Mutating a nanobody against a bacterial SseB C-terminal domain-containing protein

The target is a bacterial enhanced serine sensitivity protein SseB C-terminal domain-containing protein: MHVGLCPPSVPTDALVPALQALFTREPAVRAAYLVEMHRGAERSDVSLMLTLAVTKGSEERLVQLTSLELNSLSPPPAMAVSMTCVSPDAPPPEYCHHGIQFYGT

The starting nanobody, numbered sequentially along its chain: QVQLVESGGGLVQSGDSLRLSCTASGRTIKDWTNGWYRQAPGKRRELVADIGSLGGTFYADSVKGRFTISRDNTKDTVYLQMNSLKPEDTAVYYCNAFNPEDLEIYWGKGTQVTVSS

Backbone model:
């Protein structure tokens, strides 16, 4: 089964600025992407995939910092957030093109 | 092309622990994204925990601090360690595997977890 991919369909007006502020303080983060993933036919099968392009060796630290930030949001994100890291030295994964890049260049 | 088989479910009492396993066959799931979902009767399936290709994790608020997702790539197996179980955790638990290269997702058949008060 192929996943459906699109830009976020829920407000990101708390999520994006909070993460941008965090990443401004973290030079290891070179880029960040959000894509909405539809993993089945049910509305509950939908989540945001947060993809972080981070320098090698910083993955665990940045995942922990980012998780703490996500968990501190009030209100909580309107959709579940999955997270993965990629190398900043390669093109972003193809699925990233179906969403938004909200940090870096 | 990929088969996912969950195991480790069962009937337990409130406060108990269980460890679920999800083993892939057919292809390696190294570098894939894996998730655990659950569905209680009359409710929508919800994300419980997710583990990314480089090991980043996410947890639903209702399970934070109690559940831990992990993966052993040498066994193509994803685990969910469930501690301090509550009756509210009663559900069928499903694993999935997402391949970011071909955008394919695979689902297991699920394993029942029942937590008595």
């Amino acid at each position: 089964m192929h996943v459906g991919l699109c830009p976020p369909s829920v407000p990101t007006d708390a999520l994006v600025p909070a993460l941008q502020a965090l990443f401004t303080r973290e030079p290891a983060v070179r880029a960040a992407y959000l894509v909405e993933m539809h993993r089945g036919a049910e509305r509950s099968d939908v989540s945001l995939m947060l993809t972080l392009a981070v320098t090698k060796g910083s993955e665990e630290r940045l995942v922990q910092l980012t998780s703490l930030e996500l968990n501190s949001l009030s209100p909580p994100p309107a959709m579940a957030v999955s997270m993965t890291c990629v190398s900043p030295d390669a093109p972003p994964p193809e699925y990233c093109h179906h969403g938004i890049q909200f940090y870096g260049t | 092309q990929v088969q996912l088989v969950e195991s480790g479910g069962g009937l337990v009492q409130s406060g108990d622990s269980l460890r679920l396993s999800c083993t892939a066959s057919g292809r390696t799931i190294k570098d894939w994204t894996n998730g655990w979902y659950r569905q209680a009767p009359g409710k929508r399936r919800e994300l419980v925990a997710d583990i990314g290709s480089l090991g980043g994790t996410f947890y639903a608020d209702s399970v934070k601090g109690r559940f831990t997702i992990s993966r052993d790539n040498t066994k193509d197996t994803v685990y969910l360690q469930m501690n301090s179980l509550k009756p509210e955790d009663t559900a069928v638990y499903y694993c999935n595997a997402f391949n970011p290269e071909d955008l394919e997702i695979y689902w297991g058949k699920g394993t029942q977890v029942t937590v008595s008060s």

All structures and binding effects here, however plausible, are computed rather than measured.

The first design is Thr33Glu/Leu103Met. In the binder's CDR1, Thr33 grazes target Met49, while Leu103 in CDR3 makes a backbone hydrogen bond with target Val3 and packs against Leu5 and Tyr95. Predicted binding weakens relative to the starting baseline. No reliable pose emerges, and either mutation could be responsible.

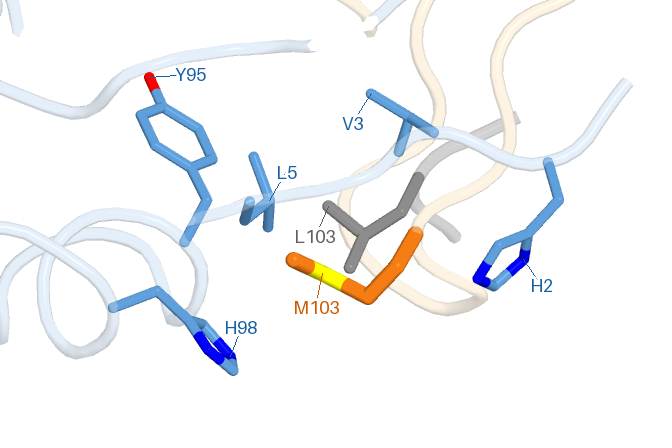
Leu103Met near target Val3, Leu5 and Tyr95, with the old side chain gray, the new one orange and target residues blue. Each close-up shows one of several predicted models, with close polar atoms joined by dashes; some don't hold up in repeat predictions, and the text doesn't count them.

Asp50Gln/Leu103Gln changes the same leucine along with Asp50 in CDR2, which hydrogen-bonds to target Ser82. The pair is a large predicted loss for binding. The binder cannot be placed with confidence; losing the carboxylate or putting an amide against nonpolar neighbors might each contribute.

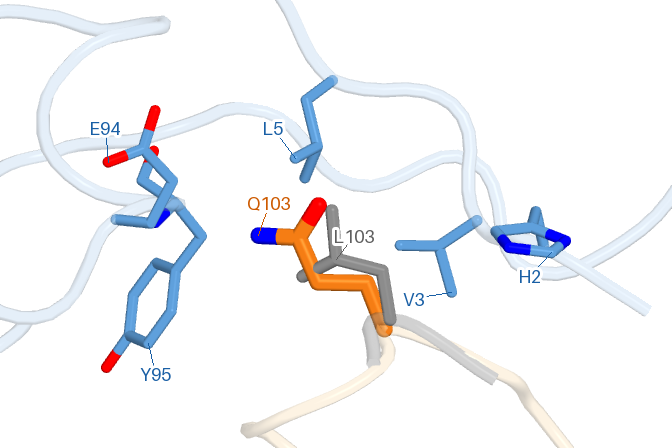
Leu103Gln laid onto the earlier pose, near target Val3, Leu5 and Tyr95.

Leu54Arg replaces a CDR2 leucine resting on target Glu59, Cys85 and Val86. Carrying it, the binder is predicted to bind far worse than the baseline. Its pose is uncertain, and despite the nearby glutamate, this spot may not accommodate a long cationic side chain.

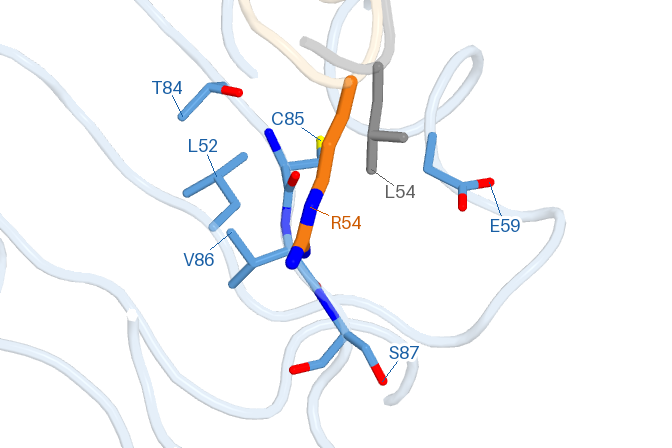
Leu54Arg laid onto the earlier pose, near target Glu59, Cys85 and Val86.

Leu54Asn puts a small amide against those same target residues. Computed binding is much weakened, again without a dependable pose. In this version of the binder, leucine may supply packing that cannot be spared.

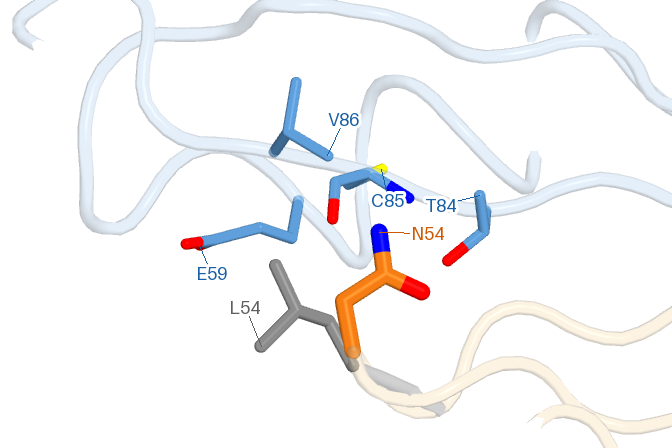
Leu54Asn laid onto the earlier pose, near target Glu59, Cys85 and Val86.

Glu104Asp shortens a CDR3 side chain that hydrogen-bonds to target His2 and the Met1 backbone. The mutation is predicted to be roughly binding-neutral, so the baseline stays. Aspartate only brushes Met1, while binder Asn96 gains a hydrogen bond to target Arg39, suggesting that the glutamate's particular bonds are dispensable.

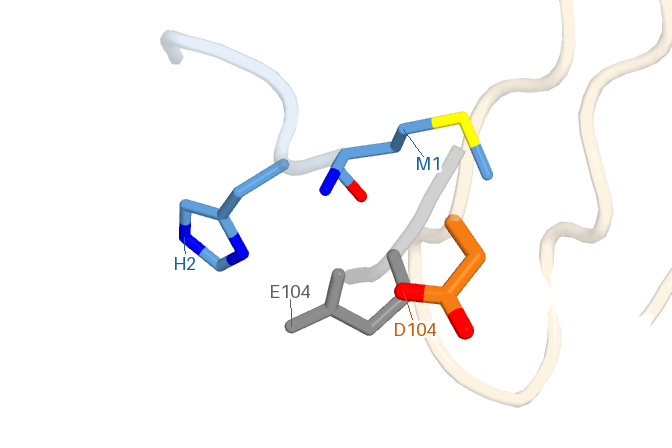
Glu104Asp beside target Met1 and His2.

With Glu104Leu, the same hydrogen-bonding residue becomes nonpolar, and the binder is expected to bind worse than the baseline. No clear pose results. Since aspartate is tolerated, charge or polarity probably matters more here than reach.

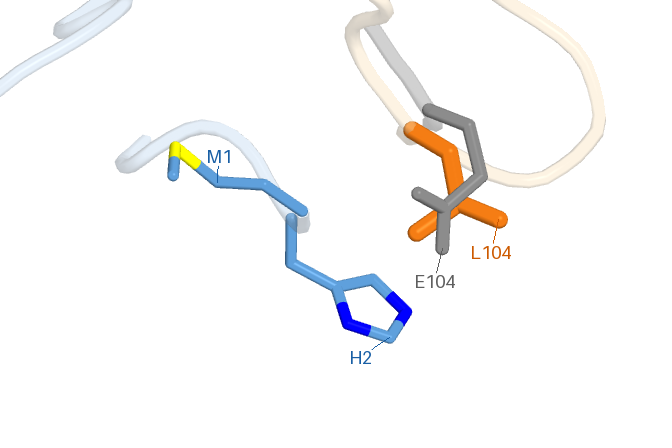
Glu104Leu beside target Met1 and His2.

Gly56Met adds a side chain where CDR2 lightly touches target Val63. Predicted binding falls sharply and the pose becomes unreliable. There may be no room beside the target helix, or the loop may need glycine's backbone freedom.

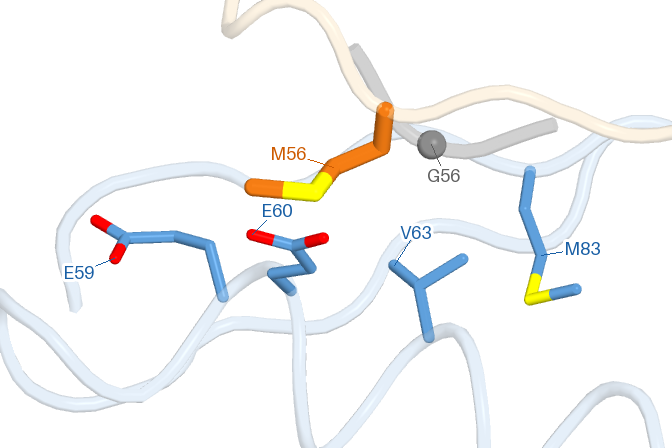
Gly56Met near target Glu59, Glu60, Val63 and Met83.

Asp102Ile changes a CDR3 residue that only skims target His2. It is a large predicted gain and becomes the baseline. Ile102 makes no lasting target contact, but the pose shifts: binder Leu54 reaches target Val63, the Thr57 backbone bonds to target Asn71, and Phe58 meets target Pro77. Binder Leu103 loses its backbone bond, and Trp107 its packing on target Arg39. The effect seems indirect, perhaps through loop shape or the removed charge.

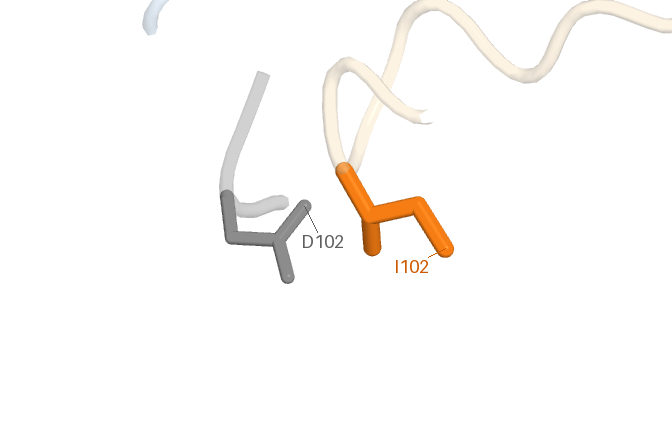
Asp102Ile, with no target residue close enough to be drawn.

Phe58Ser/Asn96Lys removes a CDR2 ring lying on target Pro77, Ala80 and Val81, and alters a CDR3 residue just touching target Arg39. The binder is now predicted to bind far worse, with no trustworthy pose. Lost nonpolar packing and a lysine facing arginine are both plausible causes.

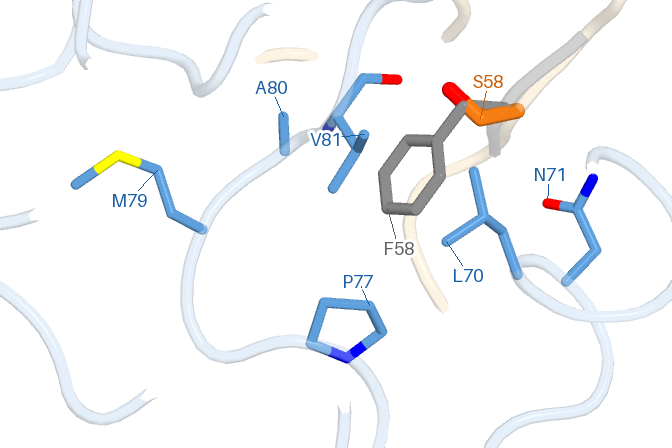
Phe58Ser laid onto the earlier pose, near target Pro77, Ala80 and Val81.

In Leu54Asn/Phe98Leu, the original leucine contacts target Glu59, Val63 and Cys85, and the CDR3 phenylalanine covers target Val3, Met37, Arg39 and Met49. Modelled binding is greatly weakened, and the placement is uncertain. Leu54Asn has already been costly alone, so this says little about the ring.

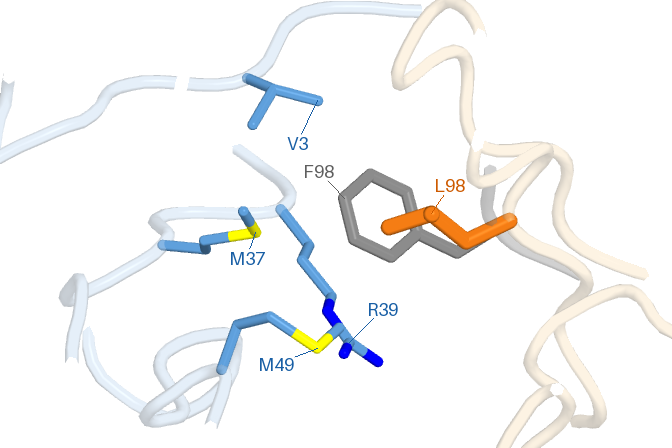
Phe98Leu laid onto the earlier pose, near target Val3, Met37, Arg39 and Met49.

Leu54Met/Phe58Thr/Phe98Gln/Ile105Trp changes those three packing residues together with Ile105, which sits against target Met1 and Arg39. The combination is a heavy predicted loss, with no settled pose. Removing two aromatic rings could explain it, although no mutation is isolated.

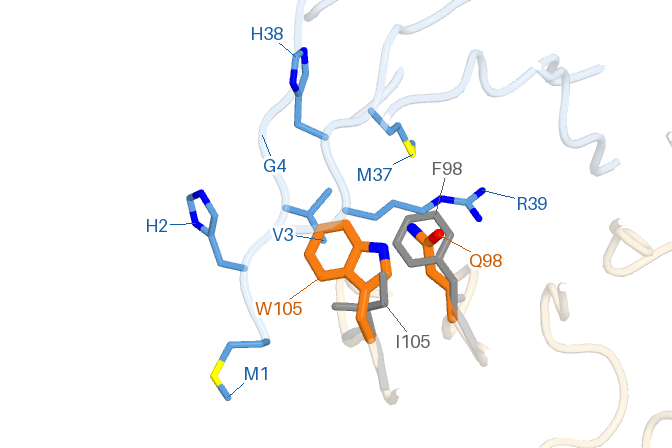
Ile105Trp and Phe98Gln laid onto the earlier pose, near target Met1, Val3, Met37 and Arg39.

Thr33Leu/Leu54Asn/Phe58Tyr/Ile105Asp revisits the packing at binder positions 54, 58 and 105, and adds bulk where Thr33 grazes target Met49, Ser82 and Met83. This binder is predicted to bind better, and all four mutations enter the baseline. Asp105 forms a salt bridge with target Arg39, to which binder Asn96 now hydrogen-bonds. Leu33 packs on target Ser82, Tyr58 keeps target Ala80 and Val81, and Asn54 retains the leucine's neighbors. The salt bridge is an attractive explanation, but the credit cannot be divided. Asn54's cost apparently depends on context.

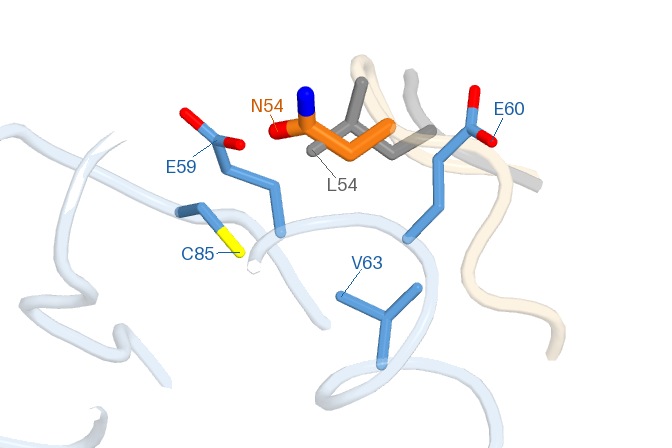
Leu54Asn near target Glu59, Val63 and Cys85.

Tyr58Ile/Pro100Val/Glu101Leu/Glu104Tyr changes the ring on target Ala80 and Val81, a proline on target Met49 and Tyr95, a glutamate on target Pro93, and another that now lacks a steady partner. Predicted binding weakens. Ile58 packs on target Leu70 instead, Val100 keeps the proline's contacts, Leu101 disengages, and Tyr104 reaches target Met1. Losing the ring or the two acids may outweigh the new packing.

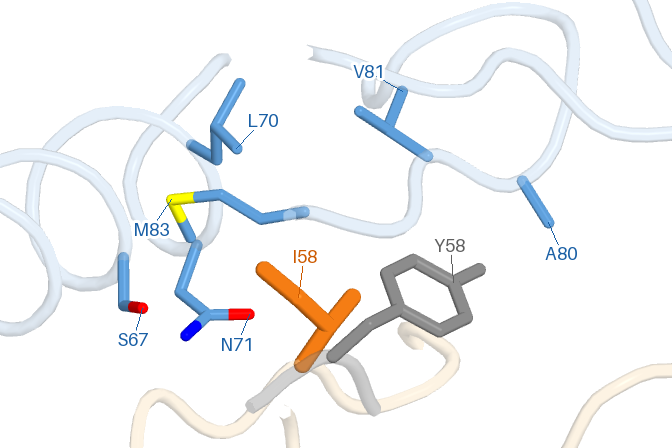
Tyr58Ile near target Leu70, Ala80 and Val81.

Asn54Phe/Phe98Leu enlarges the residue on target Glu59, Val63 and Cys85 and shrinks the one spanning target Val3, Met37, Arg39 and Met49. This is a predicted loss. Phe54 finds no extra partners, Leu98 keeps only Met37 and Arg39, and binder Pro100 trades its packing for a backbone bond to target Tyr95. Thinner CDR3 packing may be responsible, though Phe54 could contribute.

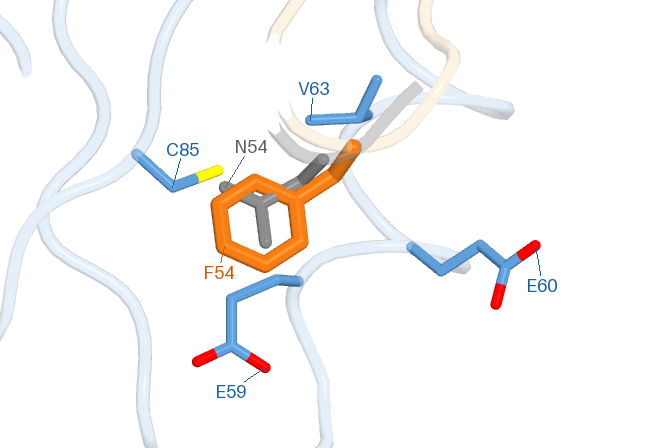
Asn54Phe near target Glu59, Val63 and Cys85.

Tyr59Leu replaces a CDR2 residue at the edge of target Asn71. The binder is expected to bind about as well as the baseline, which is retained. Leu59 has no steady contact, while binder Lys64 gains a hydrogen bond to that asparagine, so the ring probably adds little.

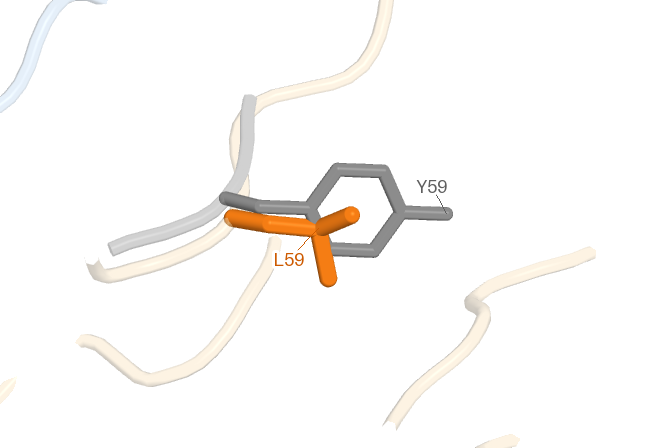
Tyr59Leu, with no target residue close enough to be drawn.

Asp50Tyr/Leu103Gln alters the hydrogen-bond partner of target Ser82 and the leucine now packing only on target Val3. Computed binding drops steeply, leaving no convincing pose. Tyrosine may crowd the site, but Gln103, shared with an earlier large loss, is equally suspect.

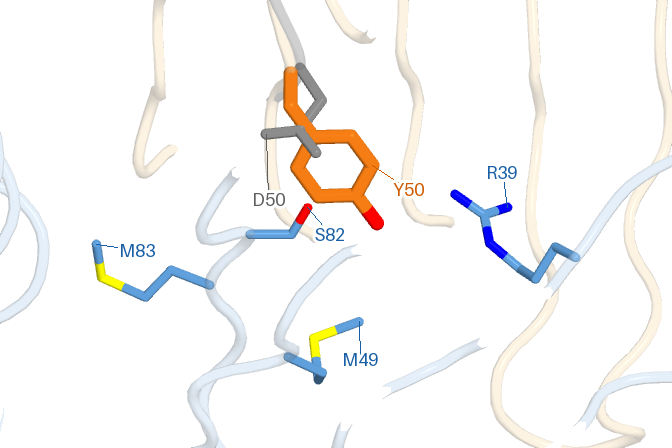
Asp50Tyr laid onto the earlier pose, near target Arg39, Met49, Ser82 and Met83.

Leu33Ile/Gly52Ser changes the leucine on target Ser82 and a CDR2 glycine in faint contact with target Met83. The pair is a predicted gain and becomes the baseline. Ile33 packs on target Met49, Ser52 on target Met83, and Tyr58 adds target Leu70 and Pro77. Together these modest changes seem to fit the target's methionines more snugly.

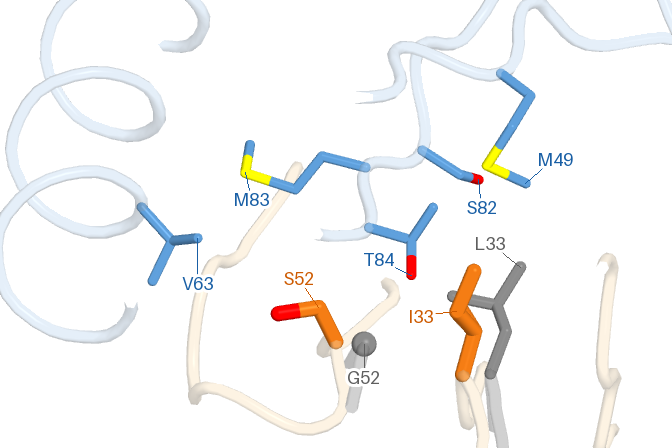
Leu33Ile and Gly52Ser near target Met49, Ser82 and Met83.

Asp50Arg/Leu103Thr again changes the residues on target Ser82 and Val3. Carrying both, the binder is predicted to bind far worse. The pose shifts, with Arg50 bonding to target Ser82 and the Met83 backbone but lying close to target Arg39, and binder Arg45 losing its salt bridge to target Asp45. Thr103 makes a backbone bond to target Val3 and packs on Leu5 and Tyr95. Charge repulsion may outweigh these additions, though the threonine's role is not separable.

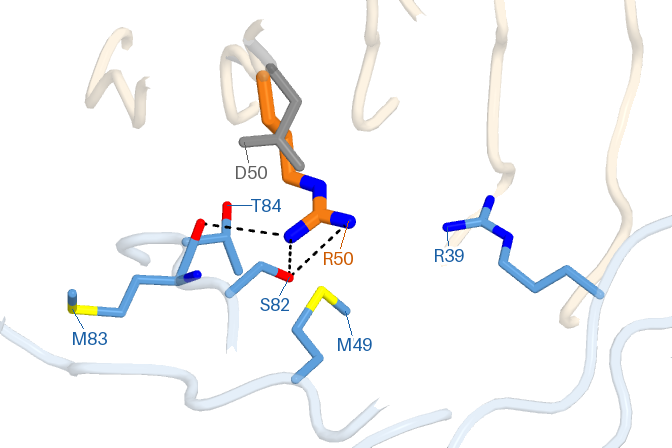
Asp50Arg, with the old binder laid onto the new pose, near target Arg39, Ser82 and Met83.

The best design carries Thr33Ile/Gly52Ser/Leu54Asn/Phe58Tyr/Asp102Ile/Ile105Asp. It has a confidently modelled interface and is predicted to bind far better than the start: QVQLVESGGGLVQSGDSLRLSCTASGRTIKDWINGWYRQAPGKRRELVADISSNGGTYYADSVKGRFTISRDNTKDTVYLQMNSLKPEDTAVYYCNAFNPEILEDYWGKGTQVTVSS

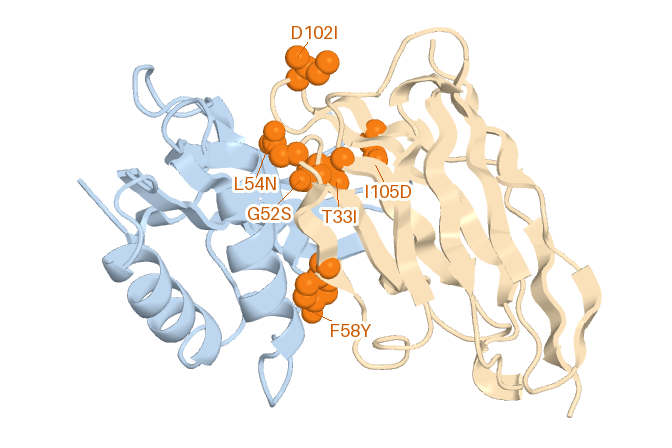
The final complex, with the target pale blue, the binder pale orange and side chains that differ from the start as orange spheres.

Against this target, the predictions favor polar partners for Arg39, supplied by binder Asp105, Asn96 and Tyr37, alongside two packing areas. One takes an aromatic residue at binder position 58, over target Leu70, Pro77, Ala80 and Val81. The other takes Phe98, Pro100 and Ile33 around target Met49, with the phenylalanine also covering Met37. Small Ser52 suits target Met83, and Ile102 is favored over aspartate despite having no steady contact.

The predictions also favor keeping Asp50 on target Ser82 and Leu103 on target Val3, although neither is tested alone, along with glycine at binder position 56 and an acid at 104. Position 54 accepts leucine or, in suitable company, asparagine. The things to avoid are arginine at 54, bulk at 56, and probably any loss of the rings at 58 and 98 or new positive charge near target Arg39.